# Fitting a minibinder to the charged face of a lipocalin-like domain

A binding site rich in charged side chains poses a difficult chemical problem. Its acids and bases are already well solvated, so a partner must replace whatever water it displaces with comparable interactions, while also fitting the nonpolar patches between them. The lipocalin-like domain-containing protein from Dyadobacter presented such a surface, formed mostly by β-strands, to a helical minibinder of 66 residues.

Target sequence: MSKNIKSFLVLLLWVQCLNGVCQTTDSSANYPLQGKWDVLSKVEVQKADGKLIDQDEELYKANEKFFDFSEIGSVTISQGFGKHTEKLPVLLKGNNLYIGKFKKEKIPYLIRYQGDVIKLAKTESRTKKGKTILKTEQVVLQKSKL

Starting binder: MSEDDRERVRRRLRRLIRRSRGNPSERVAAAMRRVGVSYADAGAAVDSLSDEELSILFKAFIEDDI

Structure prediction before any mutation:
Amino acid sequence: MSKNIKSFLVLLLWVQCLNGVCQTTDSSANYPLQGKWDVLSKVEVQKADGKLIDQDEELYKANEKFFDFSEIGSVTISQGFGKHTEKLPVLLKGNNLYIGKFKKEKIPYLIRYQGDVIKLAKTESRTKKGKTILKTEQVVLQKSKL
Amino acid sequence: MSEDDRERVRRRLRRLIRRSRGNPSERVAAAMRRVGVSYADAGAAVDSLSDEELSILFKAFIEDDI
């Protein structure tokens, strides 16, 4: 009779889900973000109904701003040469990188990998005074050598 | 922290303050008031802030960007 086999398969699936082994182990074994990444630049662009209304670009030097993904499930973001350091939850789903404390509909970064460089892009929209404001953010990071 | 690094933090703060003009959050407005920085004289005011005051203001802007 196959009754013990059916019970055994259910237990195996249950144990895998309870331990989180499928997620944690896969994340540990193949985590492309692992390590410390220096932020090289950030560009923000705002458009109102398709028309450029603001643009800002910042270039960073080494250790000025970095993302540290050494702990799976979180990122440590250091800014201002360590004047502000914050640990935020992280979820990587394909090329969608979710960073930050959970709120309702969190908008992810779209991530692109280019060797030791990654590029993050995010677009958020809001309506203000009857106009649609689109804010795009592009962040370029480079794997830290040390 | 080198003086060059400190000046980069000041430069970033001046830019953040300037860009928040016209619609600061309550958190940013309170932090600016606490350290004595106004939009009218933000550049000079930032130069005279202590390291603690710089950190208070920097934290307010960074946390507002969440």

All structures and changes in binding described here came from computation, not from measurement. Each round mutated the current lead, initially the starting binder, and was judged against it.

## Round 1: D5L

Binder D5, in helix 1, formed a salt bridge with target K61 and rested against F81. Mutation to leucine was predicted to be severely damaging. The complex could no longer be modelled with confidence, perhaps because leucine offered the lysine no countercharge.

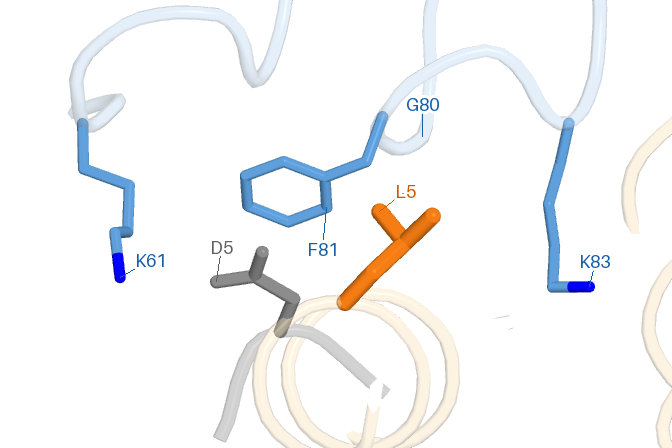
D5L laid onto the earlier pose near target K61 and F81, with the old side chain gray, the new one orange and target residues blue. Throughout, dashed lines are the polar contacts of just the one model drawn; the text follows the consensus of the predictions, so the two can differ.

## Round 2: F58W

In helix 4, binder F58 lay against target Q79, G80 and H84. The tryptophan variant ranked better and became the current lead. In a shifted pose, W58 contacted target I77, Q79, H84, T85 and E86 and hydrogen-bonded to Q79. The indole's broader face and hydrogen-bond donor may have suited these partly polar strands.

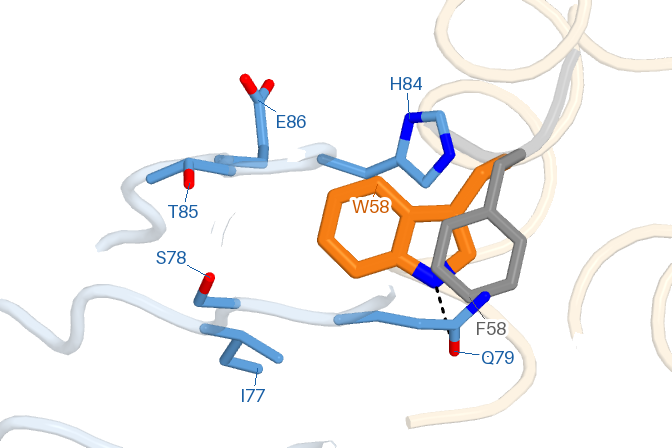
F58W among target I77, Q79, H84, T85 and E86, with the old binder laid onto the new pose.

## Round 3: D51N and E63I

Both mutations fell in helix 4. Binder D51 paired with target K83, while binder E63 touched target L88, G100 and K101 and hydrogen-bonded to the K101 backbone. The double mutant was a far poorer predicted binder. N51 made no persistent contact, and I63 touched only target E86 and L88. Either lost polar interaction could have been responsible.

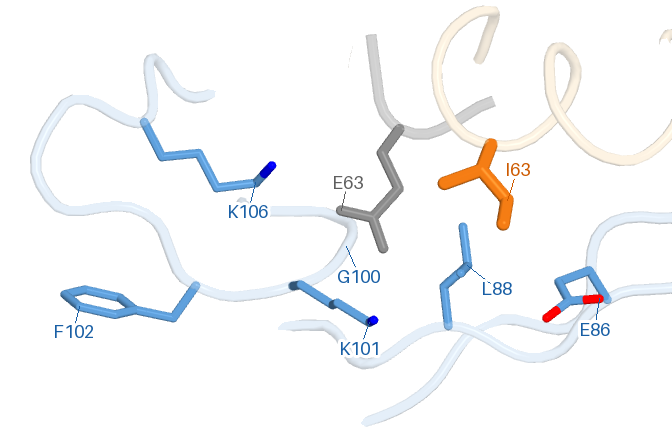
E63I near target E86, L88, G100 and K101.

## Round 4: D5V

This mutation put valine in place of binder D5, the partner of target K61 and F81. It was predicted to be deleterious. V5 only grazed F81, and binder R8 lost its hydrogen bond to the backbone of target L59. Together with D5L, the result suggested that nonpolar contact could not replace the salt bridge.

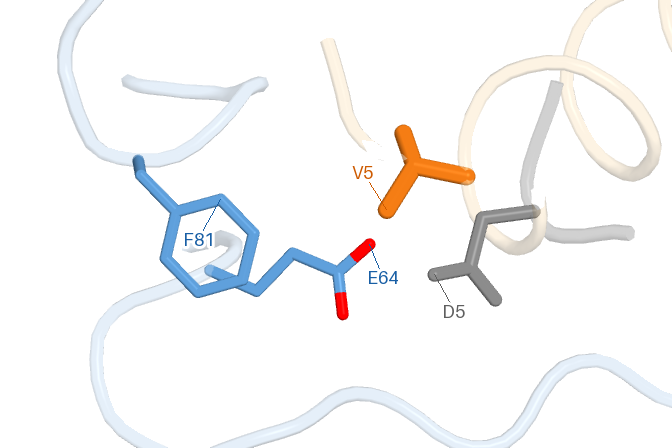
D5V near target E64 and F81, with the old binder laid onto the new pose.

## Round 5: R19T and R27H

Binder R19, in helix 1, formed salt bridges with target E44 and D54, whereas R27, in helix 2, had no consistent partner. The variant ranked far worse and yielded no reliable pose. Withdrawing a long cation from the acidic patch was the likelier cause, although neither mutation was tested alone.

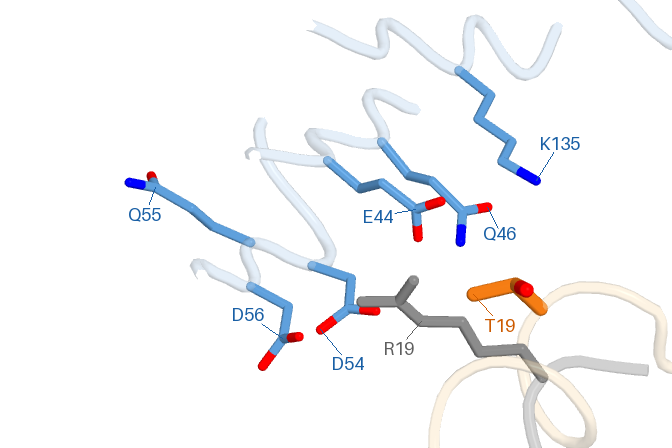
R19T near target E44, D54 and D56.

## Round 6: M1R

The binder's N-terminal methionine lay against target G80 and K83. Arginine here was predicted to be damaging. R1 gave up those contacts and sat near target K61, where like charges probably repelled.

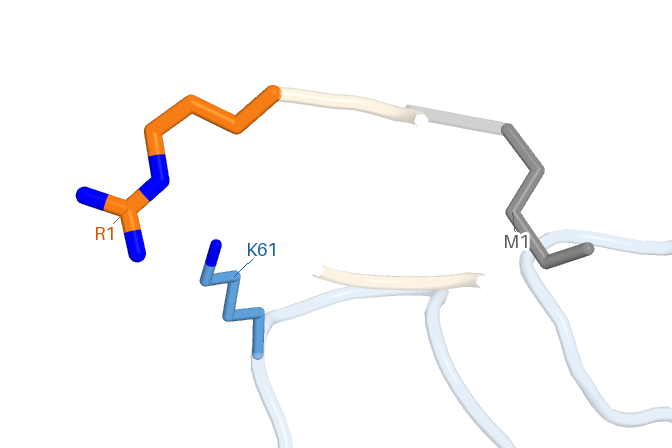
M1R near target K61, with the old binder laid onto the new pose.

## Round 7: M1E

The same methionine, in contact with target G80 and K83, was next changed to glutamate. The mutation was predicted to be neutral, and the current lead was retained. E1 settled against target F81. Methionine thus seemed dispensable, and the cost of arginine more likely came from its charge.

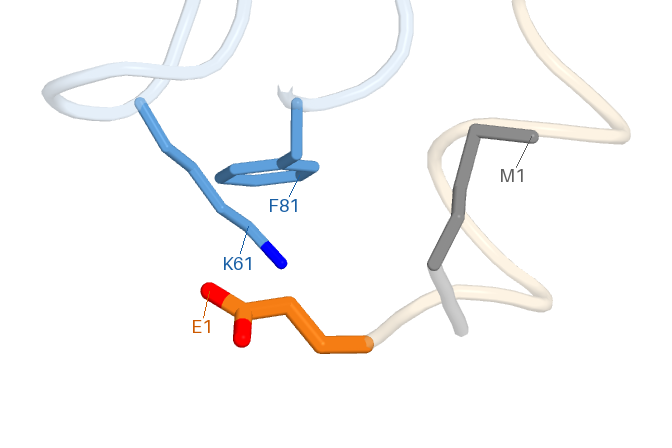
M1E near target K61 and F81, with the old binder laid onto the new pose.

## Round 8: D51Q

Binder D51, the salt-bridge partner of target K83, was now mutated alone, to glutamine. This was predicted to be strongly deleterious, and no dependable pose emerged. Both amides tried here came with large losses, suggesting that K83 called for a true negative charge.

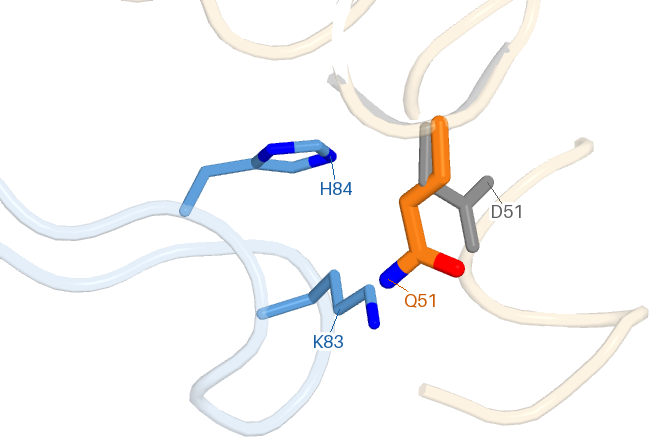
D51Q laid onto the earlier pose beside target K83 and H84.

## Round 9: R15K

Binder R15, in helix 1, lay against target D56 and formed a salt bridge with it. Lysine was predicted to be advantageous, and the current lead now carried F58W and R15K. K15 paired with both D56 and E58 of the target, while binder V9 moved against target G80 and F81. The compact ammonium group may have fitted more readily between the carboxylates.

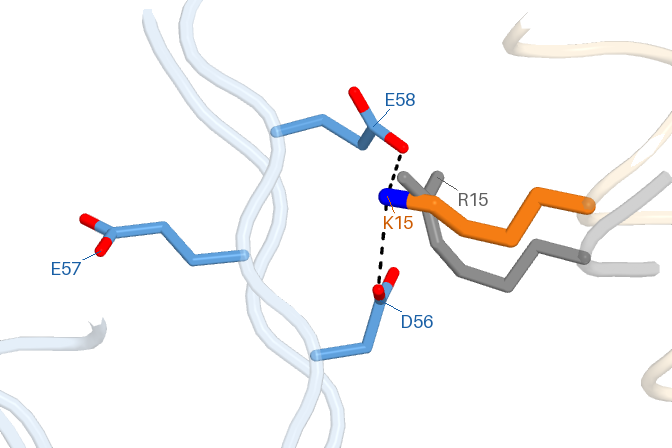
R15K beside target D56, E57 and E58.

## Round 10: W58F

Binder W58, by now resting on target Q79 and H84, was returned to phenylalanine. The reversion was predicted to be tolerated, with no clear gain, so tryptophan stayed. In a shifted pose, F58 touched target Q79, G80, K83 and H84. Tryptophan's earlier advantage apparently depended on context, since either ring served once K15 was present.

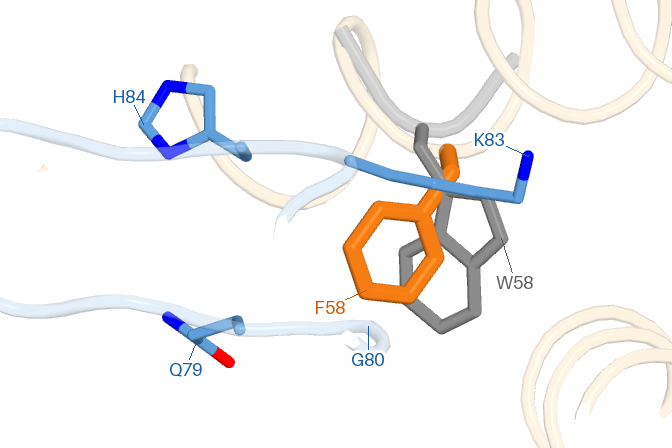
W58F among target Q79, G80, K83 and H84, with the old binder laid onto the new pose.

## Round 11: V9L

Binder V9, in helix 1, sat against the target loop at G80 and F81. Leucine gave a poorer predicted binder. L9 contacted target H84 instead, the pose moved, and binder R12 traded its salt bridge with target E58 for one with E44. The extra bulk may have pushed the helix out of register.

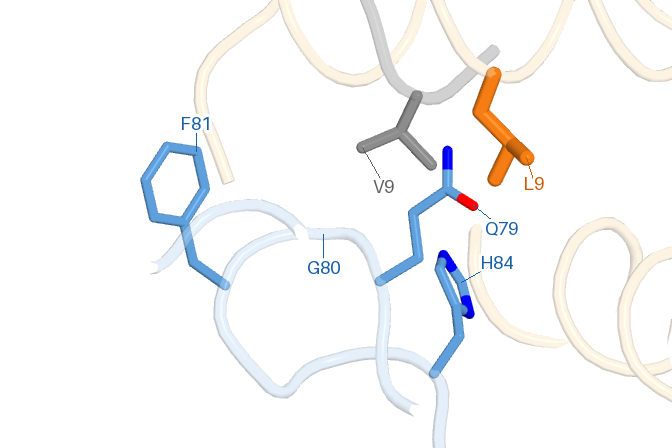
V9L near target G80, F81 and H84.

## Round 12: S55L

In helix 4, binder S55 hydrogen-bonded to target H84. The leucine variant ranked much worse. L55 pressed against target K83 and H84, while binder R12 lost its contacts with target L59, Y60 and E64. A large side chain unable to hydrogen-bond probably disturbed the fit well beyond its own position.

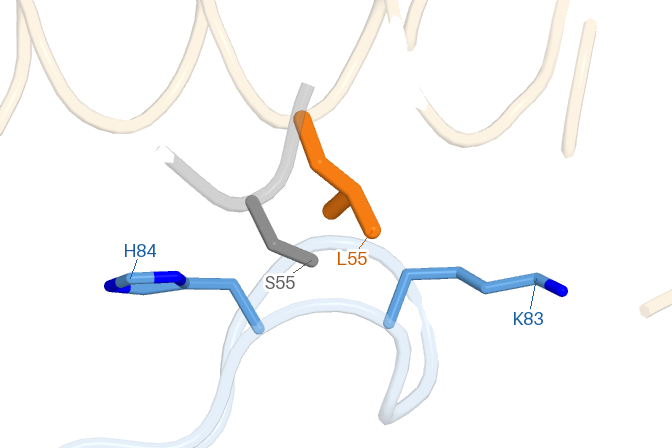
S55L beside target K83 and H84.

## Round 13: D65L

Binder D65, in the C-terminal loop, paired with target K42 but also lay near the like charges of E44 and E137. Leucine was predicted to be highly damaging. L65 touched target Q79 and made a backbone hydrogen bond to target K65, while binder I62 and E63 lost contact with target I77 and L88, respectively. Any relief of repulsion seemed outweighed by the loss of a polar group among these charges.

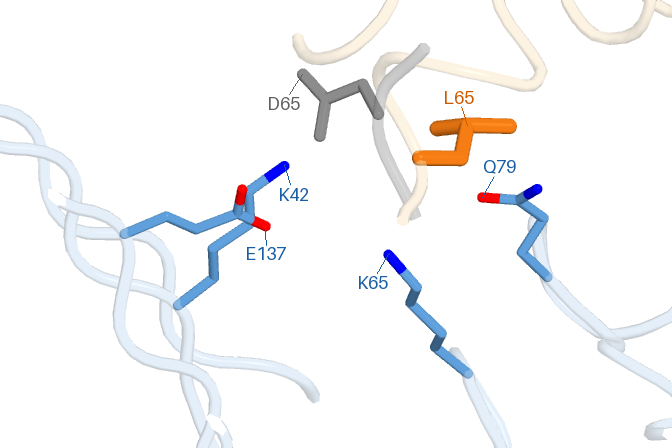
D65L near target K42, K65, Q79 and E137.

## Round 14: V9D and D65N

Binder V9 lay on target G80 and F81, and binder D65 paired with target K42 close to E44 and E137. Together, the mutations were predicted to be beneficial, and both joined the current lead. D9 hydrogen-bonded to target H84, N65 made a backbone hydrogen bond to target K42, and binder R27 gained a salt bridge with target E86. Aspartate may have supplied a better partner for the histidine, and asparagine may have eased repulsion while staying polar, but their contributions could not be separated.

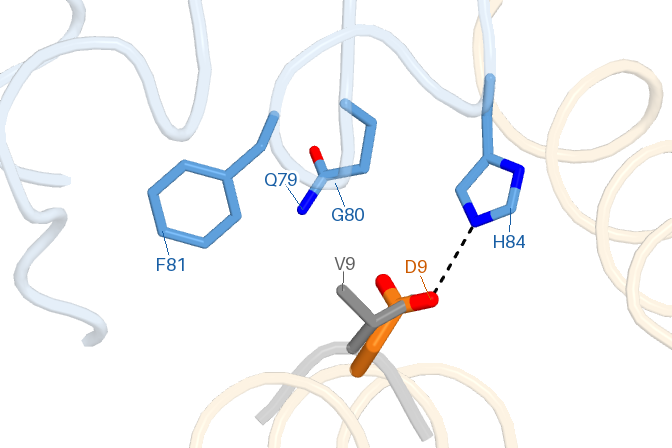
V9D near target Q79, G80, F81 and H84.

## Round 15: G22R

Binder G22, in the loop after helix 1, had no lasting contact with the target. Arginine was predicted to be neutral and was not adopted. R22 approached the like charge of target R126, but at this edge of the interface water may have screened the repulsion.

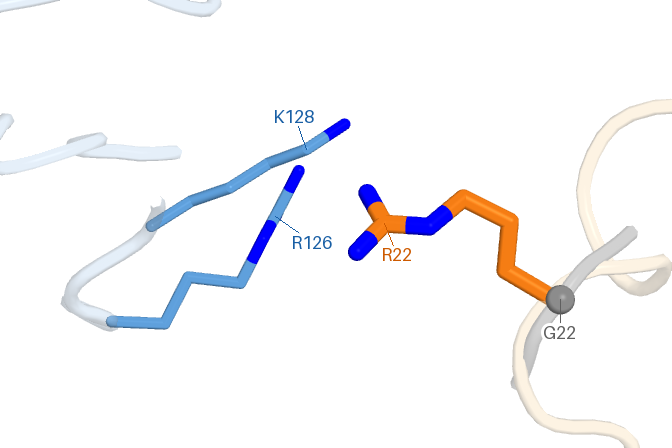
G22R near target R126 and K128.

## Round 16: E53Q

Binder E53, in helix 4, likewise lacked a regular partner on the target. The glutamine variant ranked about level with the current lead, which was kept. Q53 also stayed clear of the target, so the charge here probably mattered little.

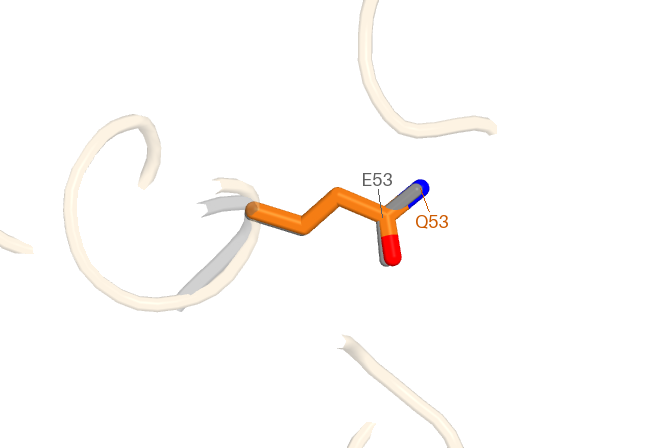
E53Q, with no target residue close enough to be drawn.

## Round 17: R8W

Binder R8, in helix 1, formed a salt bridge with target E64 despite the nearby positive charge of K61. Tryptophan made a much poorer predicted binder. W8 lay on target G80, and binder D5 lost its hold on target K61 and F81. The bulky ring probably cost both its own position's ion pair and its neighbour's.

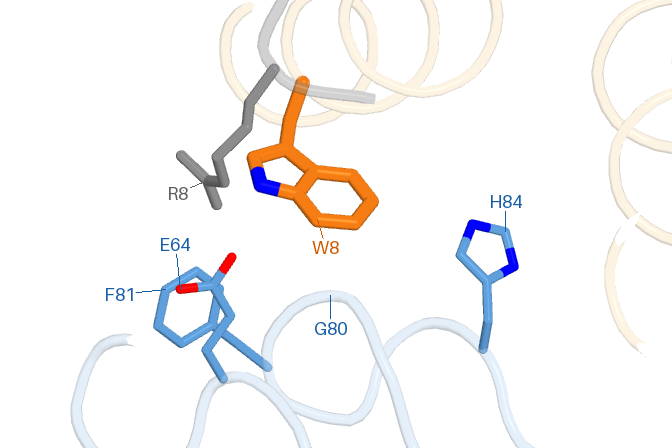
R8W near target E64, G80 and F81, with the old binder laid onto the new pose.

## The resulting design

The best design was the lead from round 14, carrying V9D, R15K, F58W and D65N. It was a far better predicted binder than the starting sequence, and its interface was modelled with confidence.

Final binder: MSEDDRERDRRRLRKLIRRSRGNPSERVAAAMRRVGVSYADAGAAVDSLSDEELSILWKAFIEDNI

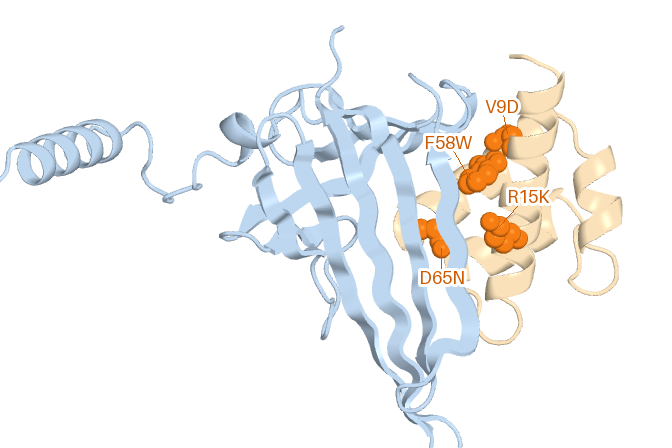
The final complex, with the target pale blue, the binder pale orange and the side chains that differ from the start shown as orange spheres.

## What the target wants from a binder

The predictions favored charges matched to the target's own. In helix 1, binder R8, R12, K15 and R19 met the acidic target residues E44, D54, D56, E58 and E64, with lysine preferred to arginine at position 15. Aspartates at binder positions 5 and 51 answered target K61 and K83.

Around target H84, the models favored an aromatic ring at binder position 58 and a small hydrogen-bonding residue at 55. Aspartate at 9 and asparagine at 65 were favored as a pair. Binder E63 bonded to the backbone of target K101, and the main aliphatic contacts came from binder I62 and I66 near target I77, with I66 also reaching F67, I99 and Y109. Neither isoleucine, nor R12, was tested by mutation.

The predictions argued against nonpolar replacements at binder positions 5, 8, 55 and 65, leucine at 9, an amide at 51 and arginine at the N-terminus, while positions 22 and 53 tolerated the changes tried. Above all, they disfavored giving up a well-placed salt bridge or hydrogen bond for hydrophobic bulk.